A nanobody against a Rasamsonia Kre9/Knh1-like domain

The target is a yeast cell wall synthesis Kre9/Knh1-like N-terminal domain-containing protein from Rasamsonia: MRFFQSLAAVAAFCSSALALTVTSPTAGDIWDFSTPKDIRFQANPNDPPVVSIILIQPRSNWQTKLADNVNVTEGHYTTQPNPSVPNGKGYVIELTDGNGEVAHSAPFTVQKGLNKYLHCGYLE

The starting nanobody, our first running best, is: QVQLVESGGGLVQAGGSLRLSCAASGRTSSIASMGWFRQAPGKERESVAAIYRRLDFTHYADSVKGRFTISRDNSKNTVYLQMNSLKPEDTAVYYCAASKGLALGKSGDVDYWGQGTQVTVSS

Structure prediction before any mutation:
């Protein structure tokens, strides 16, 4: 056997489950989107070459598109500042090829530091 | 290539309970989310509840929180809507819905619809 039997079985199972994998954010991360954030992912040769990136909070049905036409081989995407993302738990990054979800992150939290104070010039 | 078959609708008195079922068949591995929408006469179709295949989340419309519970039986590719403490304003056609994406909050998110089942709550 070229590889250990257990590694081969794990790799085959992971490949069937893991075409494209979001590696950051991780579970329990707390992000403030008013600053640039680095979304990281690991692609396989058979993955869709280009994806869109959607930020979604399923419990509230809130979502926004963060990016189109992201080349999966780049392995990351750095967001533009978006101070309008509401605070809350249970946010997920979804990668889609336009025909459905191809990967999503673990749930994470959005918590703006003092962003709501900065959004309103009166309150700075 | 996904078929959704609803069951469990009917007439019930206010304060009563009803359980809706939706069985998915076909290429169900493509489904990321399933849920229920409803349409009362003269109103827009609205999201009621959603459950996500690979995430431990549920969503409920404000008008049904605490009264309705969505659940999933993974072995049967079936989702359920347990409706308790029913009110006349819950009267509607209830549609099972499924999406290949995680969003299931508006009709435009839906890839597959069931045919609908009538729920009537008498006062």

The target's site combines strand residues (Ile56, Asn61, Gln63, Val92, Glu94, Thr96, His104), a short helix (Pro58 to Ser60) and loops carrying Asn99, Gly100, Glu101 and Pro107. The binder meets it with its CDR2 and CDR3 loops. Numbering is sequential along each chain, and all mutations are in the binder. Structures and binding effects here are computed predictions, with no experimental measurements behind them.

Would swapping the running best for the p.Leu102Val, p.Leu104Phe and p.Gly105Ile variant improve predicted binding? No, it is a large setback. The binder's Leu102 in CDR3 lies against the target's Ile56, Glu94 and His104, while the other two positions only graze target Asn61. The variant cannot be placed reliably. Valine may be too short, or the bulkier neighbours may distort the loop.

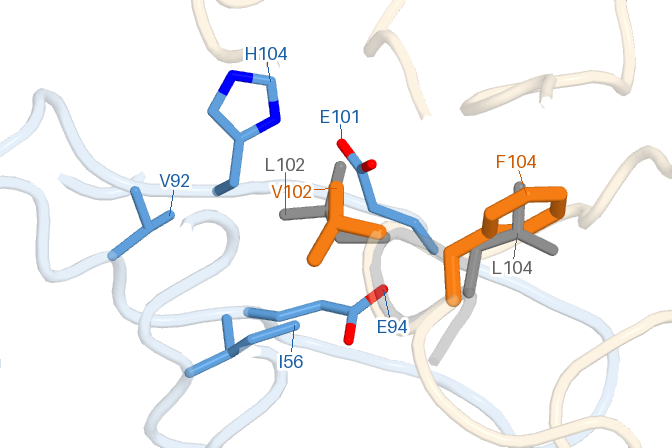
Mutations p.Leu102Val and p.Leu104Phe are overlaid on the earlier pose near target Ile56, Glu94 and His104, with old side chains gray, new ones orange and target residues blue. Here and below, any dashes link polar atoms that lie close in one sampled model; the text counts only contacts that most of the models share.

Is predicted binding lower or higher after p.Tyr52Leu, p.Leu55Asn and p.Thr58Ile in CDR2? Much lower, and the pose becomes uncertain. Leucine lacks the hydroxyl with which binder Tyr52 can hydrogen-bond to the backbone of target Pro58, and polar asparagine is probably a poor partner for target Val92. Binder Thr58 only brushes target Arg59.

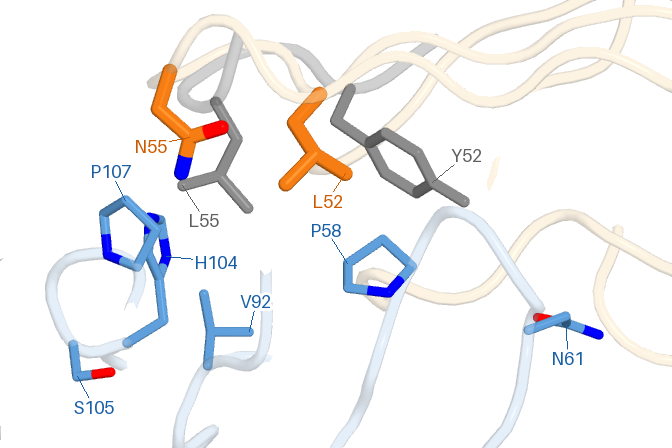
Mutations p.Leu55Asn and p.Tyr52Leu appear with target Pro58, Val92 and His104.

If the p.Arg54Lys and p.Leu102Gly variant were made, would it be expected to lose grip? Yes, its grip would loosen sharply, with no dependable pose. Lysine keeps the charge of binder Arg54, which rests against target His104. Glycine removes the whole side chain covering target Ile56, making it the likelier cause.

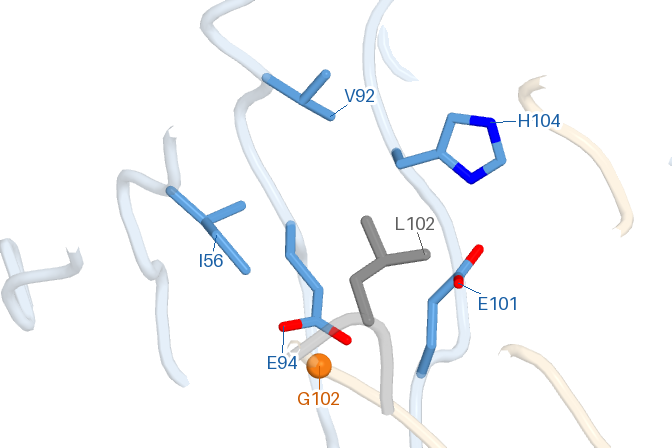
Mutation p.Leu102Gly is overlaid on the earlier pose near target Ile56, Glu94 and His104.

Would adopting p.Arg54Asn and p.Leu55Phe improve predicted binding? Yes, it is an improvement, and both carry forward into the new running best. Binder Asn54 still meets target His104. Binder Phe55 keeps leucine's contacts with target Val92 and His104 and also reaches Pro107, while binder Leu102 gains target Val92. A broad aromatic ring plausibly covers this largely nonpolar patch better, though the round does not separate the two mutations.

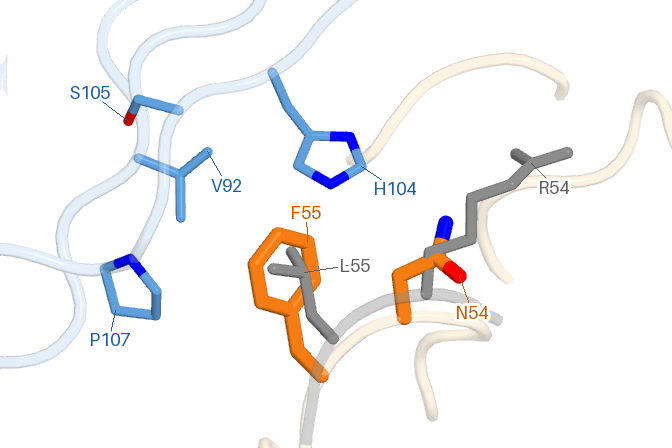
Mutations p.Leu55Phe and p.Arg54Asn appear with target Val92, His104 and Pro107.

Does predicted binding fall or rise after p.Asn54Gly, p.Phe55Ile and p.Ala103Leu? It falls steeply, and the binder's placement is unresolved. The first two remove the CDR2 amide and ring that touch target His104. The third adds bulk in CDR3, where alanine skims target Ile56 and Gln63. Lost coverage or crowding could be responsible.

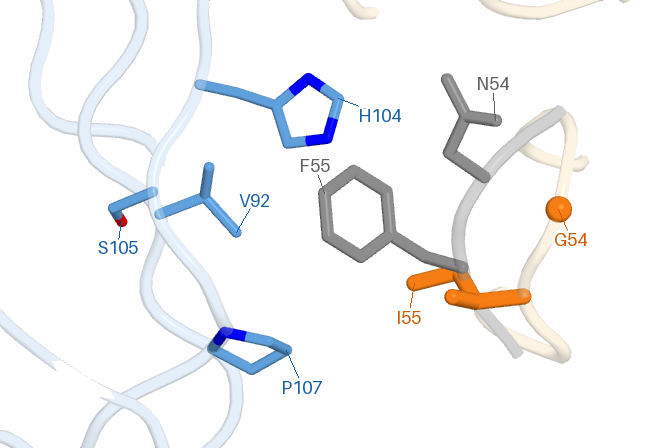
Mutations p.Phe55Ile and p.Asn54Gly are overlaid on the earlier pose near target Val92, His104 and Pro107.

Would a variant with p.Ser33Ala and p.Asn54Arg lose grip in the model? Yes, its grip would loosen greatly, leaving no trustworthy pose. The contacts do not explain this: binder Ser33 in CDR1 has no steady target partner, and Arg54 meets target His104 in the starting design. The serine might support the binder's own loops.

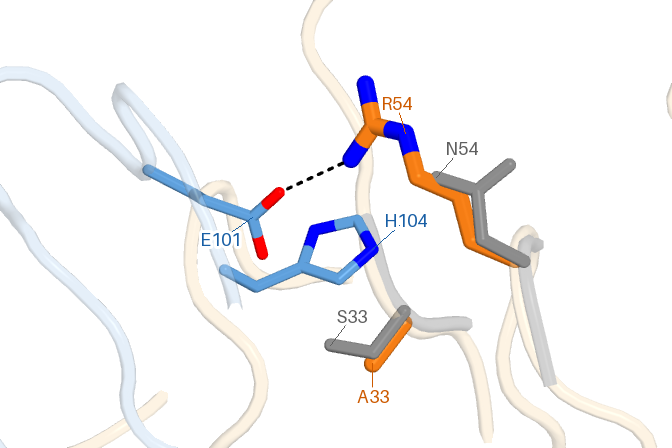
Mutations p.Asn54Arg and p.Ser33Ala appear with target Glu101 and His104.

Would switching to p.Phe55Ser and p.His59Pro improve predicted binding? No, it is a major setback, without a credible pose. Binder His59 in CDR2 hydrogen-bonds to target Asn61 and the backbone of target Arg59, which proline's side chain cannot do. Small, polar serine would also leave target Val92 and Pro107 less covered.

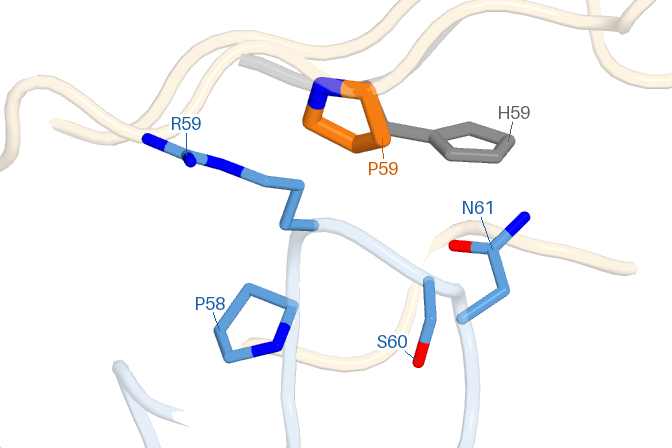
Mutation p.His59Pro is overlaid on the earlier pose near target Arg59 and Asn61.

Is predicted binding lower or higher after p.Gly101Ala and p.Leu104Trp in CDR3? Neither; it is essentially the same. Binder Ala101, like the glycine, only brushes target Glu94 and Glu101. Binder Trp104 turns a glancing contact with target Asn61 into packing and a backbone hydrogen bond. There is apparently room for bulk here, but the pair brings no net gain and is not kept.

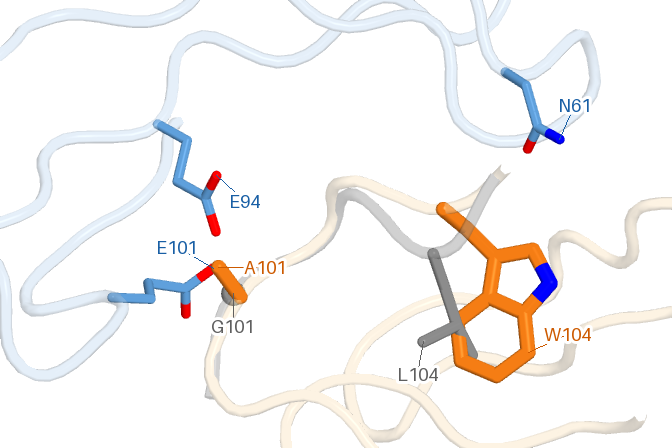
Mutations p.Gly101Ala and p.Leu104Trp appear with target Asn61, Glu94 and Glu101.

If p.Lys100Trp and p.Gly105Ala were introduced, would the predicted grip weaken? Yes, considerably, and the pose is in doubt. In the running best, binder Lys100 hydrogen-bonds to target Asn99 and pairs backbone to backbone with target Glu101. Rigid tryptophan may suit this polar loop poorly, or CDR3 may need glycine's flexibility at 105.

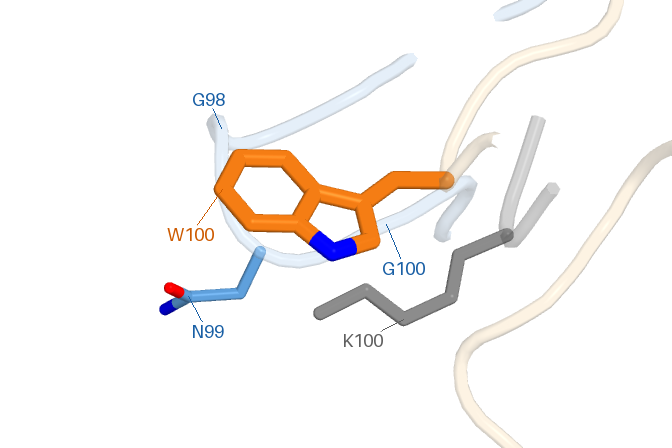
Mutation p.Lys100Trp appears with target Gly98, Asn99 and Gly100.

Would taking up p.Asn54Asp, p.Ala103Asp and p.Gly105Ser improve predicted binding? No, it is a severe setback, with no settled pose. The aspartates add negative charge near target His104 and Ile56, at a site already holding the acidic Glu94 and Glu101. Repulsion or the cost of burying charge is plausible, as is another loss of binder Gly105.

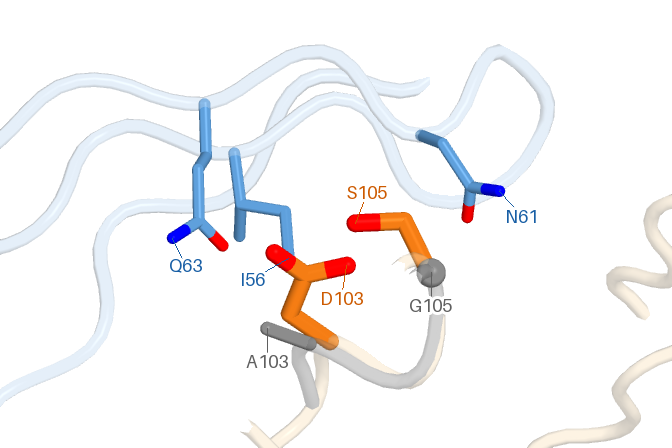
Mutations p.Ala103Asp and p.Gly105Ser are overlaid on the earlier pose near target Ile56, Asn61 and Gln63.

Is predicted binding weaker or stronger after p.His59Ser and p.Leu102Lys? Far weaker, and the model cannot place the binder with assurance. Serine is probably too short to bridge target Arg59 and Asn61 as histidine does. Lysine could in principle pair with target Glu94, but it brings charge to where leucine meets the nonpolar Ile56 and Val92.

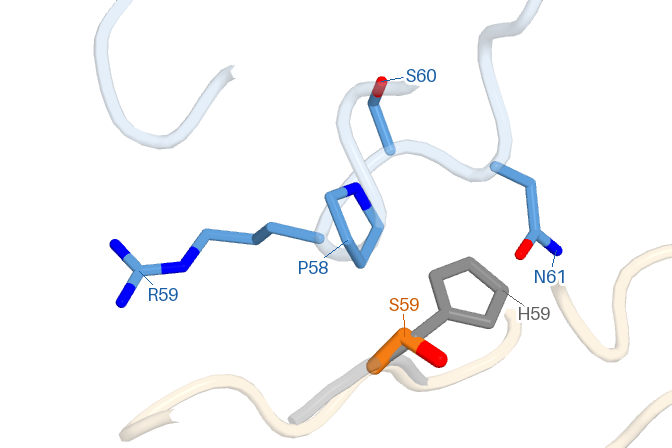
Mutation p.His59Ser is overlaid on the earlier pose near target Arg59 and Asn61.

Would a p.Asn54Ser and p.Leu104Asn variant be expected to lose grip? Yes, its grip would loosen markedly, and no reliable pose emerges. Serine may fall short of target His104. Binder Leu104 has little contact with the target, so any role it has may lie in shaping CDR3.

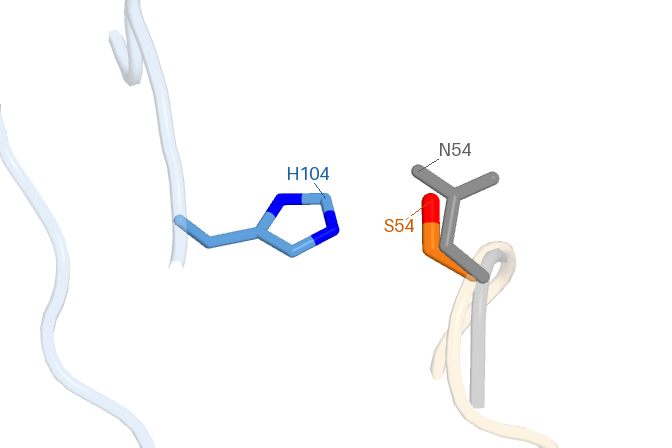
Mutation p.Asn54Ser is overlaid on the earlier pose beside target His104.

Would swapping the running best for the p.Asn54Arg, p.Asp56Pro and p.Gly101Asn variant improve predicted binding? Yes, it is a large improvement, and all three carry forward. Unlike the glycine it replaces, binder Asn101 nestles against target Glu94 and Gly100 and hydrogen-bonds to Thr96. An amide, able to both donate and accept hydrogen bonds, suits this polar patch, although binder Lys100 loses its bond to the backbone of target Asn99.

In CDR2, Arg54 keeps the contact with target His104, and Pro56 grazes target Arg59 where aspartate had no steady partner. The new amide and the removal of a negative charge could both contribute.

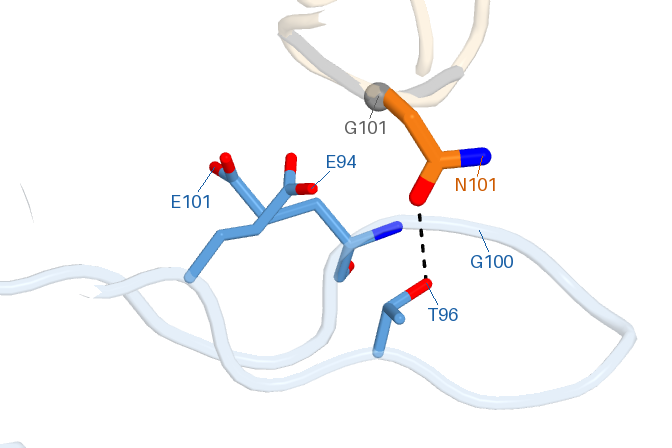
Mutation p.Gly101Asn appears with target Glu94, Thr96, Gly100 and Glu101.

Is predicted binding lower or higher after p.Arg54Asn and p.Pro56Ser? Higher, and this becomes the running best. Binder Asn54 still touches target His104, binder Ser56 has no steady partner, and binder Phe57 loses target Gly90, so these contacts do not explain the gain. They do suggest that the previous round's advance does not depend on arginine or proline specifically.

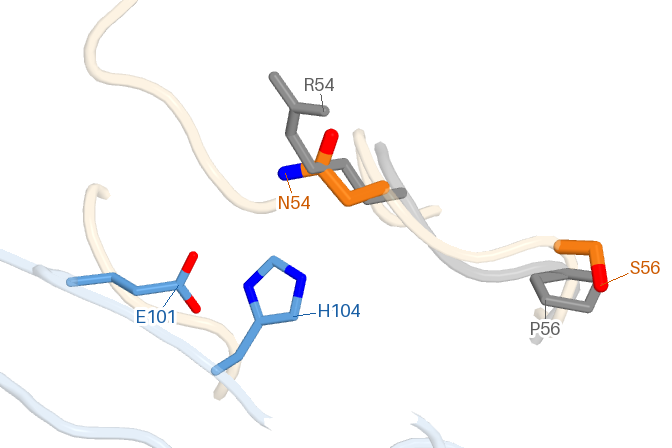
Mutations p.Arg54Asn and p.Pro56Ser appear with target Glu101 and His104.

If the p.Phe57Val and p.Gly105Pro variant were made, would its modelled grip slip? Yes, a great deal, and its pose is unclear. Binder Phe57 in CDR2 lies against target Pro58 and Pro107, and aromatic rings pack well against prolines. Valine probably cannot span both, while proline at binder position 105 would restrict the CDR3 backbone.

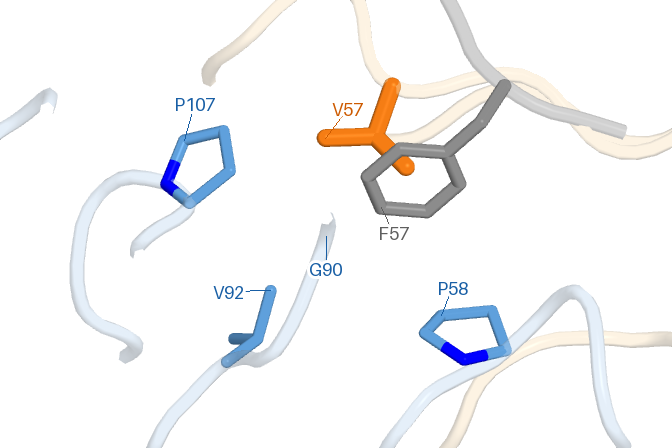
Mutation p.Phe57Val appears with target Pro58, Val92 and Pro107.

Would moving to p.Ala32Lys, p.Phe55Leu and p.Asn101Arg improve predicted binding? No, it is a lateral change, and it is not kept. Binder Arg101 gives up asparagine's hydrogen bonds to target Thr96 and Glu101 for one to Gln63 and a salt bridge with Glu94. Binder Lys32 in CDR1 makes fuller contact with target Glu101, and binder Phe57 and Thr58 engage target Arg59.

Meanwhile, binder Leu55 holds target Val92 and Pro107, but both it and Asn54 lose His104, and binder His59 loses target Asn61. Gains and losses appear to cancel.

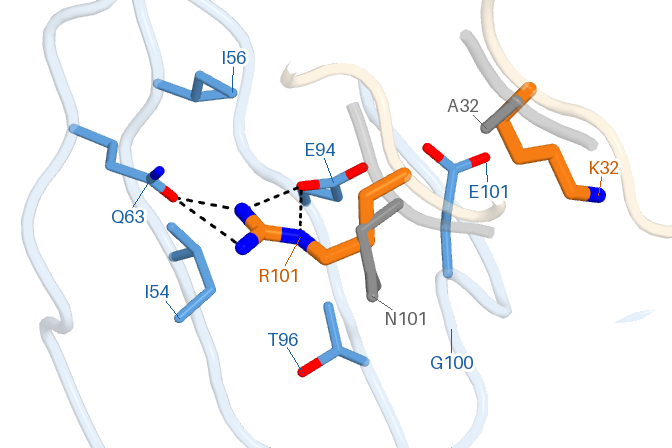
Mutations p.Asn101Arg and p.Ala32Lys appear with target Gln63, Glu94, Thr96 and Glu101.

Does predicted binding drop or climb after p.Tyr52Arg, p.His59Gln and p.Ala103Ile? It drops sharply, with no convincing pose. Binder Tyr52 and His59 both lay rings against the target's short helix and hydrogen-bond to its backbone. Flexible replacements may not reproduce that geometry, arginine may be repelled by target Arg59, and isoleucine could crowd target Ile56.

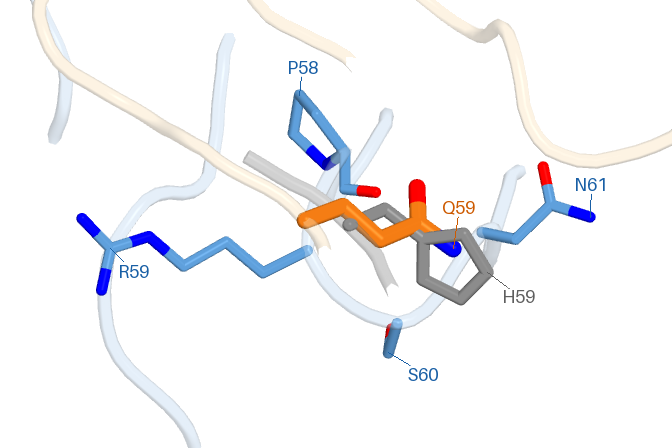
Mutation p.His59Gln appears with target Pro58, Arg59, Ser60 and Asn61.

The best design overall differs from the start by p.Arg54Asn, p.Leu55Phe, p.Asp56Ser and p.Gly101Asn. It is predicted to bind far better, through a confidently modelled interface, and its sequence is: QVQLVESGGGLVQAGGSLRLSCAASGRTSSIASMGWFRQAPGKERESVAAIYRNFSFTHYADSVKGRFTISRDNSKNTVYLQMNSLKPEDTAVYYCAASKNLALGKSGDVDYWGQGTQVTVSS

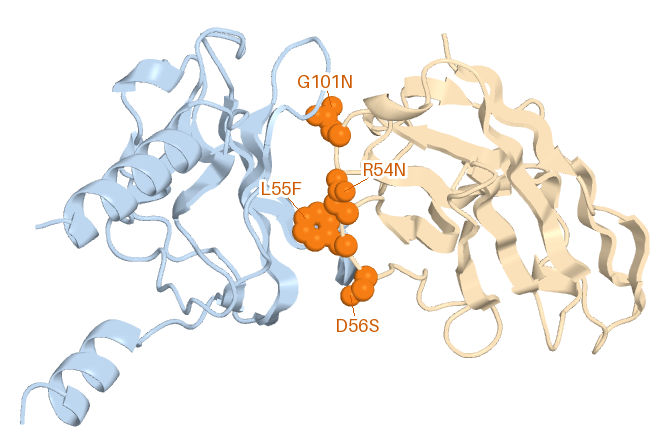
The final complex shows the target in pale blue, the binder in pale orange and the side chains changed from the start as orange spheres.

Since every round combines mutations, preferences at single positions remain inferences. In CDR2, the predictions favor rings: Tyr52 and His59 hydrogen-bonding to the target's short helix, Phe57 across target Pro58 and Pro107, and Phe55 over target Val92, His104 and Pro107, with leucine a workable alternative at 55. Binder position 54 accepts asparagine or arginine against target His104, and the best designs have an uncharged residue at 56.

In CDR3, the predictions favor nonpolar Leu102 against target Ile56 and Val92, with its backbone bonded to Glu94, and Lys100 beside target Asn99. Binder position 101 does best with a side chain that hydrogen-bonds into the polar patch around target Glu94 and Thr96: asparagine, or possibly arginine.

The predictions disfavor shrinking the nonpolar anchors, adding charge at binder position 102, introducing aspartates, or replacing the binder's Tyr52 or His59. Binder Ser33, Ala103 and Gly105 also seem best left alone: they make little contact with the target, yet every variant that alters one fares far worse.